Designing a nanobody against an ArsR-type protein

The target is an ArsR-type helix-turn-helix domain protein from Erythrobacteraceae. Its binding site is mostly helical, with a strand and a short loop alongside. All structures and binding outcomes here come from computation rather than experiment.

Target sequence: MELSNRLSALGHETRLKIVQALAERPEGMSSTDIAEHVGVMPTNTSSHLSVLRAAGLVSSEKKGRVVTYRLETEILKSVQANIGTLTKNHSNVSKNA

Starting nanobody: QVQLVESGGGLVQAGGSLTLSCVASGRTEDIFAMGWFRQAPGKEREFVAAILLILSLTNYADSVKGRFTISRDDAKNTVYLQMNSLKPEETAVYYCAARTELGKYSDEENYDYWGQGTQVTVSS

Structure prediction before any mutation:
Amino acid sequence: MELSNRLSALGHETRLKIVQALAERPEGMSSTDIAEHVGVMPTNTSSHLSVLRAAGLVSSEKKGRVVTYRLETEILKSVQANIGTLTKNHSNVSKNA
Amino acid sequence: QVQLVESGGGLVQAGGSLTLSCVASGRTEDIFAMGWFRQAPGKEREFVAAILLILSLTNYADSVKGRFTISRDDAKNTVYLQMNSLKPEETAVYYCAARTELGKYSDEENYDYWGQGTQVTVSS
């Protein structure tokens, strides 16, 4: 299920740091820049980016020898909307006024 | 269109506490992050705190770390700024802001929507 895969991908401290870094950089970041920013090894960064990309939370583009990763903002907003539905109280019958 | 309305400002003694609220309305599903900025008389508007809504990840200006806390209540479309140990130099108009696109959380030009501001006055 796409939502469960996306929540699983976000359920790691390092991947949350990657998402936050990309949220600040509309132009994206290389895997090397991401590794440096979040303070982890390059091979560890590549594994985390693969999980995020497989969940559709990041995309990548190759320009020459550099792969640039960008945040999929609309996918994140969709996850936010779904989580909001799950966290609301179900006493909405009386509150719909 | 997103509308932001701040409340909770007022007069407080130095060392005191105050909680600001910002209620978002309109197309709130478009909001990616919200933040607080402040402008003291005769000074440029400066960043205070921001929260990335999907992940509730927070960022703070160095001058307020450990004393201020930004938080949210999804059920009310509301973001809060809890301000503790207030100092007279923190007297300012506090603005709530929201952004719908990626960008650096501390750069005011990245915020698309702004409230009218709420005055906080810290007496010595």

Residues are numbered sequentially along each chain, without an antibody numbering scheme. The site includes nonpolar target residues (Leu10, Leu16, Ala23, Pro26, Leu71, Leu76) and polar ones (Gln20, Glu24, Lys77, Gln80), and all three of the binder's CDR loops reach it. Each design mutates the current lead, initially the starting nanobody, and only improvements are carried forward.

1. Is L102V predicted to compromise binding relative to the current lead? Result: No, it is an improvement, and becomes the lead. In CDR3, Leu102 rests against the target's Ala23, Pro26 and Leu71. Valine keeps these contacts and adds Arg25. Binder residues Thr58 and Lys104 gain backbone hydrogen bonds to the target's Gln20 and Glu24, respectively, so the shorter side chain may let the loops settle closer.

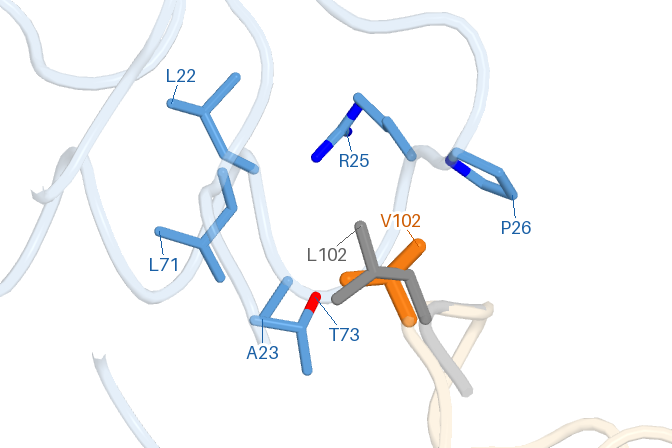
L102V near Ala23, Arg25, Pro26 and Leu71, with the old side chain gray, the new one orange and target residues blue. Only one of the repeated predictions is pictured each time, with dashes for its possible hydrogen bonds; the text follows the consensus of the predictions, so the two can differ.

2. Does predicted binding get worse or better with Y105R? Result: Much worse, most likely. Tyr105 in CDR3 lies against the target's Glu24. Arginine could in principle pair with that acid, but this design yields no reliable bound structure, so contacts cannot explain the loss.

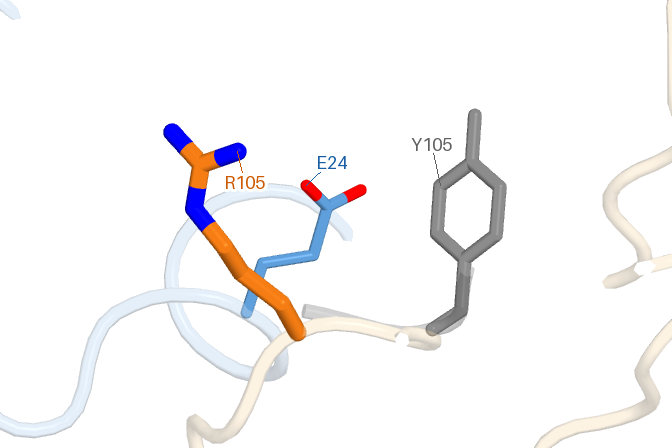
Y105R beside the target's Glu24, overlaid on the lead's pose.

3. Do I54V, V102P and Y105R together make a weaker predicted binder? Result: Yes, far weaker. In the lead, CDR2's Ile54 touches the target's Leu76, Val79 and Gln80, while Val102 and Tyr105 flank the target's Ala23 to Pro26 stretch. The model cannot place the mutant with confidence, and no single mutation can be blamed.

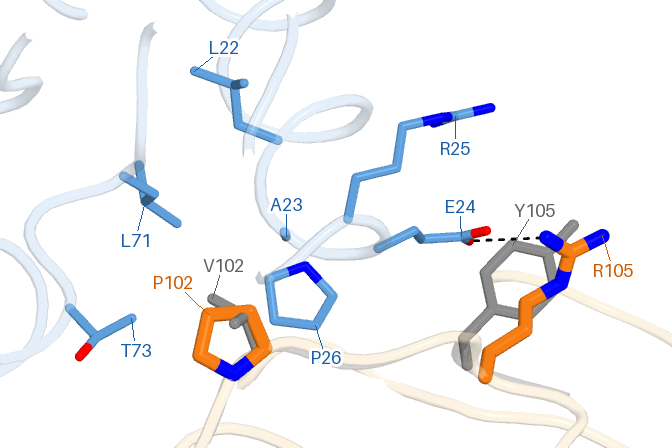
V102P and Y105R along the target's Leu22 to Pro26 stretch.

4. Would F32I disrupt binding in the model? Result: Yes, binding is disrupted. Phe32 in CDR1 spans the target's Ala23, Leu71, Thr73 and Leu76. The mutant's placement is uncertain, but isoleucine probably covers this largely nonpolar patch less well than a broad ring.

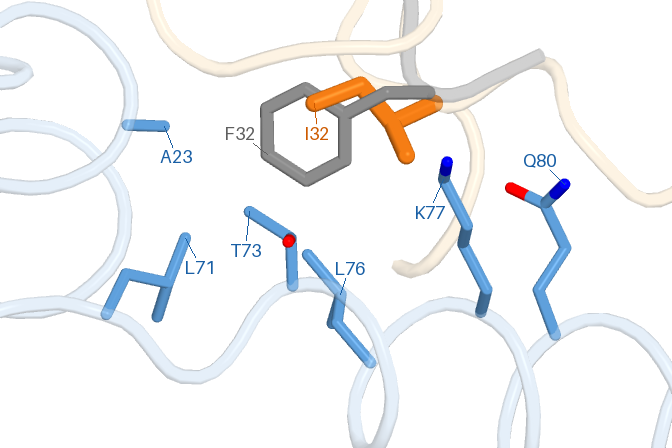
F32I among the target's Ala23, Leu71, Thr73 and Leu76.

5. In which direction do D30S, L53W and Y105L push predicted binding? Result: Steeply downward. In the lead, the backbone of CDR1's Asp30 hydrogen-bonds to the target's Lys77, CDR2's Leu53 grazes Gln80, and Tyr105 meets Glu24. No dependable complex emerges to show which mutation does the harm.

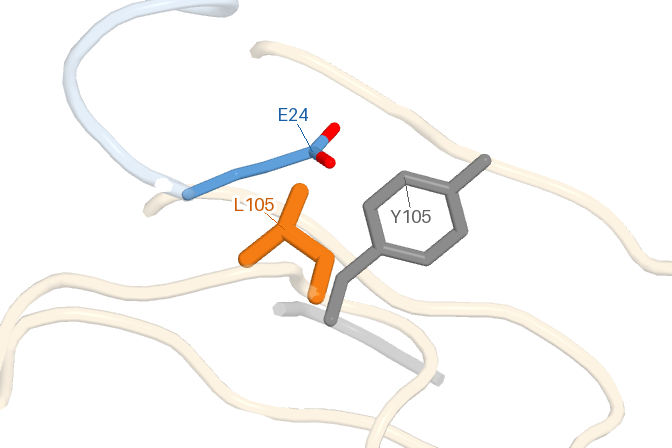
Y105L beside the target's Glu24, overlaid on the lead's pose.

6. Should I expect I54F to leave binding intact, or change it? Result: Change it, for the worse. Phenylalanine keeps isoleucine's contacts with the target's Leu76, Val79 and Gln80 and also reaches Leu10. However, the binder's Leu55 loses Leu10 and its Leu57 loses Leu16, suggesting that the ring displaces its CDR2 neighbors.

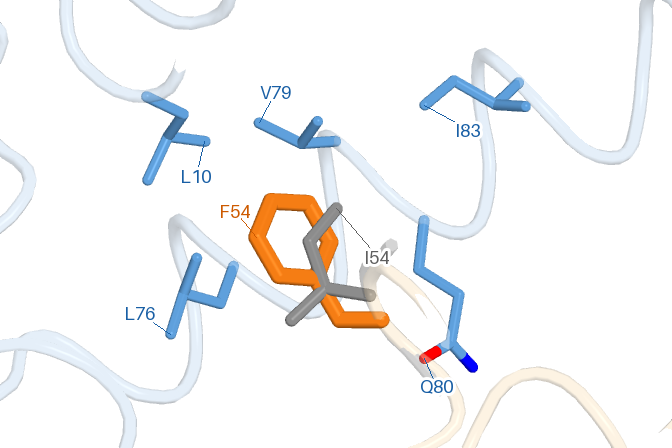
I54F near the target's Leu10, Leu76, Val79 and Gln80.

7. Are L52H, T100Q and G103Y predicted to compromise binding? Result: Yes, severely. In the lead, CDR2's Leu52 touches the target's Gln20 and Ala23, while the CDR3 backbone hydrogen-bonds to Lys77 through Thr100 and to Ala23 through Gly103. The mutations add polarity or bulk at close quarters, but without a trustworthy structure their effects cannot be separated.

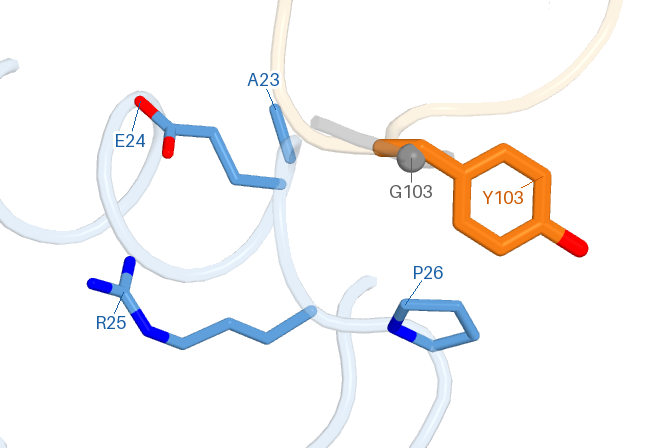
G103Y near the target's Ala23 to Pro26, overlaid on the lead's pose.

8. Does modelled binding get worse or better with L57N? Result: Far worse, most likely. The binder's Leu57, in CDR2, leans on the target's Leu16 and Gln20. The mutant finds no convincing position, plausibly because a polar amide is a poor partner for Leu16.

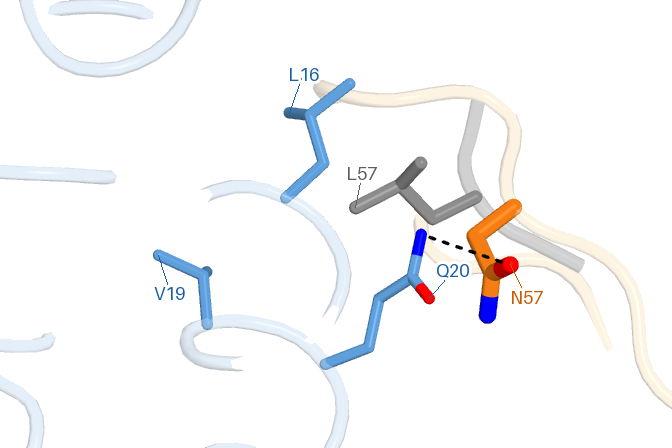
L57N near the target's Leu16, Val19 and Gln20.

9. Does T58A make this a weaker binder in the prediction? Result: No, binding is essentially unchanged, and the lead keeps threonine. This CDR2 residue hydrogen-bonds to the target's Gln20 through its backbone. Alanine does the same, so the threonine side chain appears dispensable.

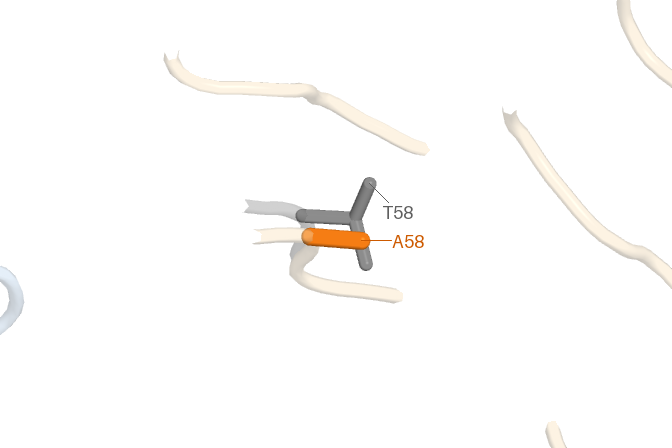
T58A, with no target residue close enough to be drawn.

10. Would L55W be expected to disrupt binding? Result: Yes, badly. Leu55 in CDR2 nestles against the target's Leu10 and Leu16. Tryptophan is also hydrophobic but may be too large for this space, although no reliable complex is available to confirm that.

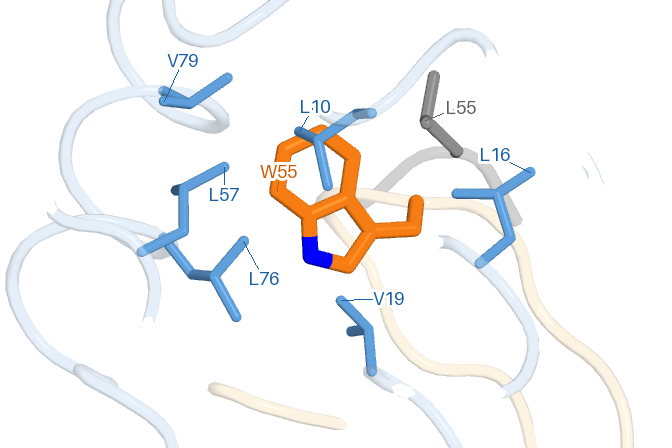
L55W near the target's Leu10, Leu16 and Val19, overlaid on the lead's pose.

11. In which direction do I31V, F32Y and G103S move predicted binding? Result: Sharply downward. In the lead, CDR1's Ile31 only brushes the target's Gln80, Phe32 covers the patch around Leu71, and Gly103 bonds to Ala23. Hydroxyl groups may be unwelcome at the last two positions, but the bound structure is uncertain and the cause unresolved.

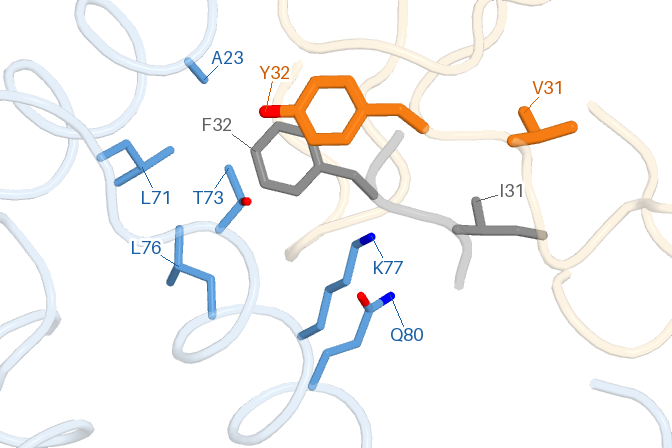
F32Y and I31V near the target's Leu71, Leu76, Lys77 and Gln80.

12. Should I expect G103D to leave binding intact, or change it? Result: Change it, much for the worse. Gly103 makes a backbone-to-backbone hydrogen bond with the target's Ala23, and the mutant has no credible placement. That close approach may leave no room for a side chain, which would also fit the tyrosine and serine designs.

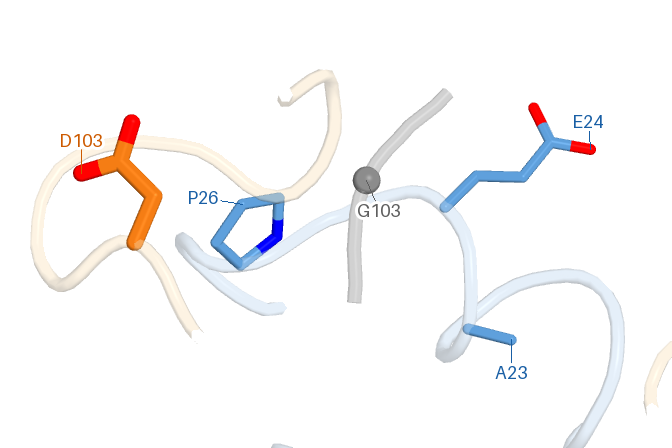
G103D near the target's Ala23, Glu24 and Pro26, overlaid on the lead's pose.

13. Does T58F compromise computed binding? Result: Yes, it does. The backbone hydrogen bond to the target's Gln20 dwindles to a faint touch, and the binder's Leu57 loses Leu16. Since alanine is tolerated here, the bulky ring probably shifts this part of CDR2.

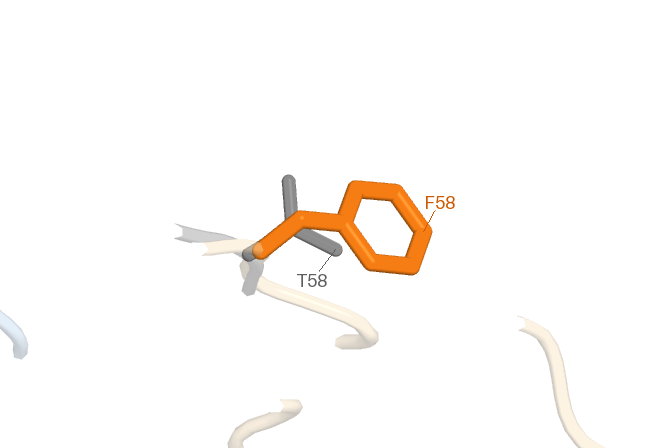
T58F, with no target residue within drawing range.

14. Is binding predicted to get worse or better with V102F? Result: Much worse, most likely. Val102 fits among the target's Ala23, Arg25, Pro26 and Leu71, whereas the mutant cannot be positioned reliably. With valine also outperforming leucine, this space seems to suit a compact side chain.

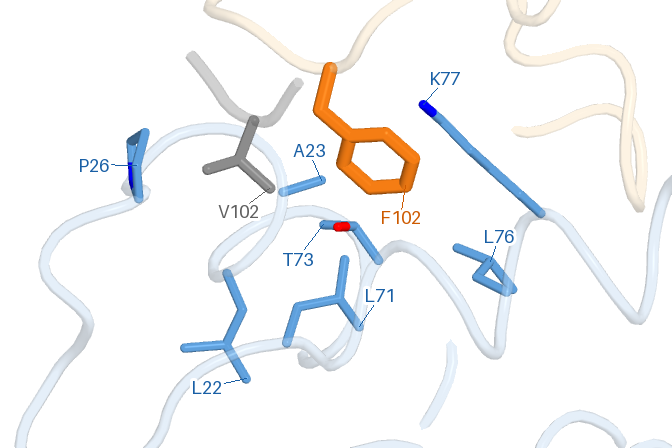
V102F near the target's Ala23, Pro26, Leu71 and Thr73.

15. Do I54V, K104R and Y105R make a weaker predicted binder? Result: No, a stronger one, and all three enter the lead. Val54 retains the target's Leu76 and Val79 and the hydrogen bond to Gln80, but packs less against Gln80. In CDR3, Arg104 keeps lysine's backbone bond to the target's Glu24, adds another hydrogen bond to that residue's backbone and forms a salt bridge with Glu27, though it nears the positive Arg25. Arg105 keeps tyrosine's contact with Glu24 and adds a salt bridge. Charge pairing plausibly helps, but no mutation can take sole credit. Y105R does poorly alone and in design 3, so its effect evidently depends on context.

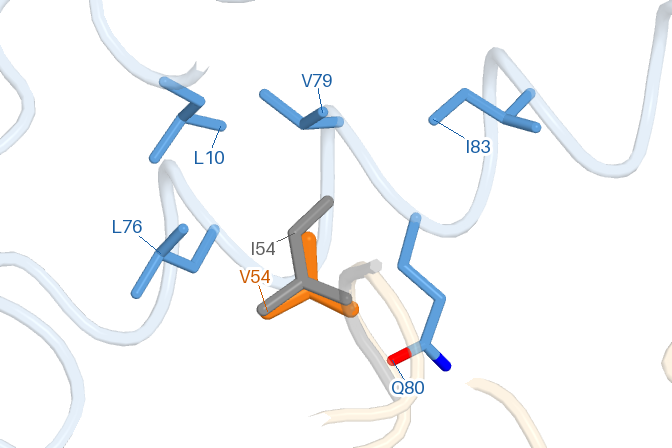
I54V near the target's Leu76, Val79 and Gln80.

16. Would E108P disrupt predicted binding? Result: No, it enhances binding and joins the lead. Neither glutamate nor proline at this CDR3 position touches the target consistently, so contacts do not explain the gain. Proline might stiffen the loop in a useful shape.

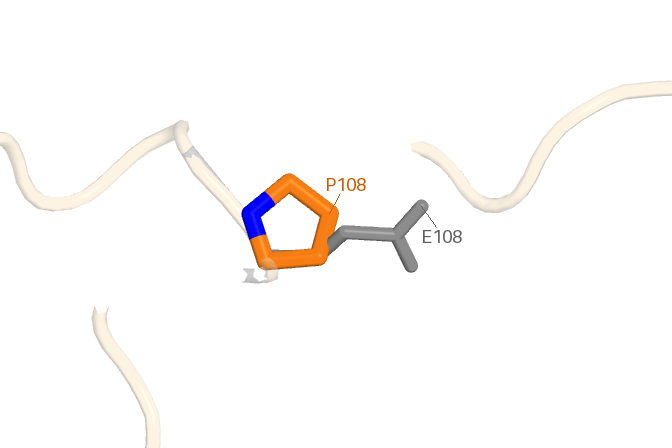
E108P, with no target residue near enough to show.

17. In which direction does F32L push modelled binding? Result: Downward. Phenylalanine lies firmly against the target's Ala23, Leu71, Thr73 and Leu76, while leucine only skims Thr73, Leu76 and Lys77. New contacts from the binder's Asn59 and Val102 do not appear to compensate. As with isoleucine, an aliphatic side chain seems a poor substitute for the ring.

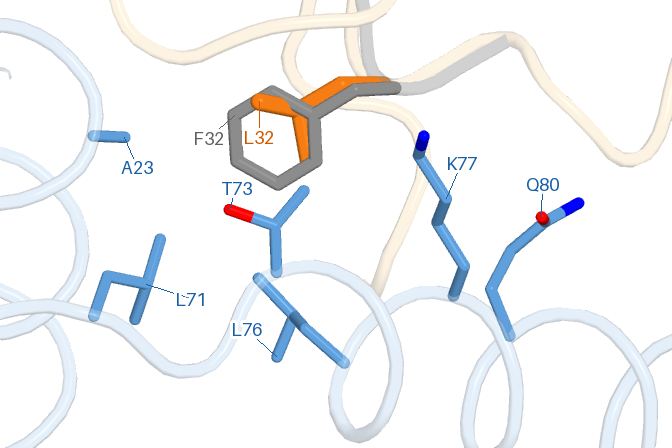
F32L among the target's Ala23, Leu71, Thr73, Leu76 and Lys77.

18. Should I expect T100L, V102P and D107E, all in CDR3, to leave binding intact, or change it? Result: Change it, for the worse. Leu100 preserves the backbone bond to the target's Lys77, Pro102 trades Leu71 for Thr73, and position 107 still has no lasting contact. The binder's Asn59 gains a hydrogen bond to Gln20, but Phe32 loses Leu76 and Arg99 loses its bond to Ala23. Those losses may matter, though they cannot be traced to one mutation.

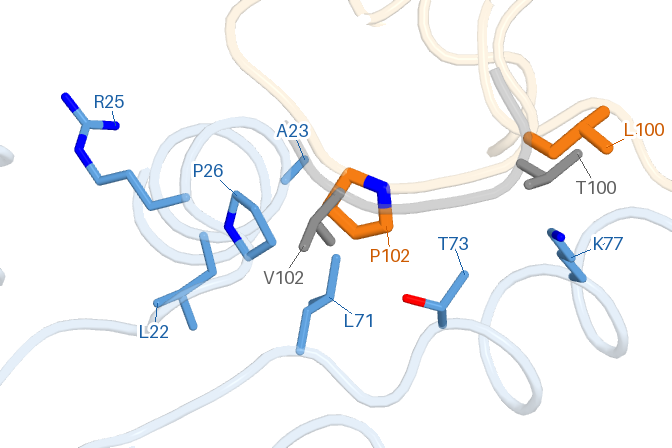
V102P and T100L near the target's Ala23, Pro26, Leu71, Thr73 and Lys77.

19. Is R99I predicted to compromise binding? Result: Yes, greatly. Arg99 in CDR3 hydrogen-bonds to the backbone of the target's Ala23, which isoleucine's side chain cannot do. The binder's Leu52 also loses Gln20 and Ala23, despite added contacts from Leu55 and Val102. The arginine probably helps hold the surrounding interface together.

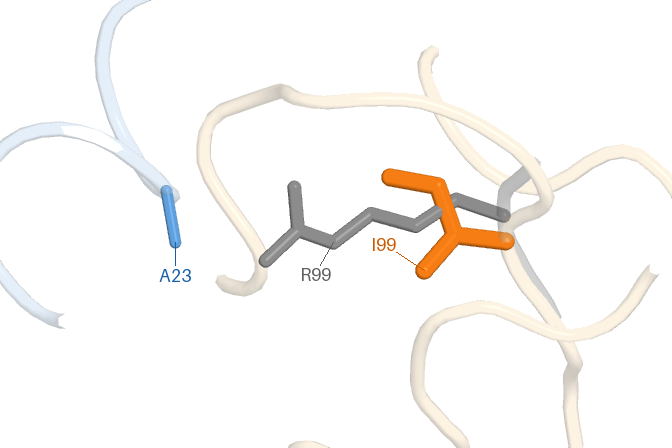
R99I beside the target's Ala23.

The best overall is design 16, carrying I54V, L102V, K104R, Y105R and E108P. It is predicted to bind far better than the starting nanobody, with moderate confidence in the modelled interface.

Final sequence: QVQLVESGGGLVQAGGSLTLSCVASGRTEDIFAMGWFRQAPGKEREFVAAILLVLSLTNYADSVKGRFTISRDDAKNTVYLQMNSLKPEETAVYYCAARTEVGRRSDPENYDYWGQGTQVTVSS

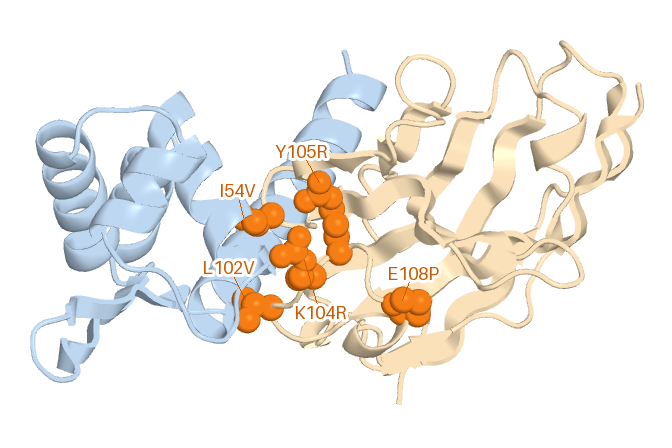
The final complex, with the target pale blue, the binder pale orange and side chains that differ from the start as orange spheres.

What does this target want from a binder? The predictions favor closely fitted hydrophobic side chains: phenylalanine at binder position 32 over the target's Ala23, Leu71, Thr73 and Leu76, and compact valine at 102 beside Pro26. In CDR2, they favor medium-sized aliphatic residues, with Val54 on the target's Leu76, Leu55 on Leu10, Leu57 on Leu16, and Leu52 on Gln20 and Ala23.

They also favor keeping the binder's Arg99 and Gly103, both bonded to the backbone of the target's Ala23, while the backbones of Asp30 and Thr100 engage Lys77. Arginines at 104 and 105 suit the target's Glu24 when introduced together with Val54, and proline at 108 helps without touching the target.

The predictions disfavor large aromatic rings at binder positions 54, 55, 58 and 102, aliphatic replacements for Phe32 or Arg99, a polar residue such as asparagine at 57, and adding a side chain at 103.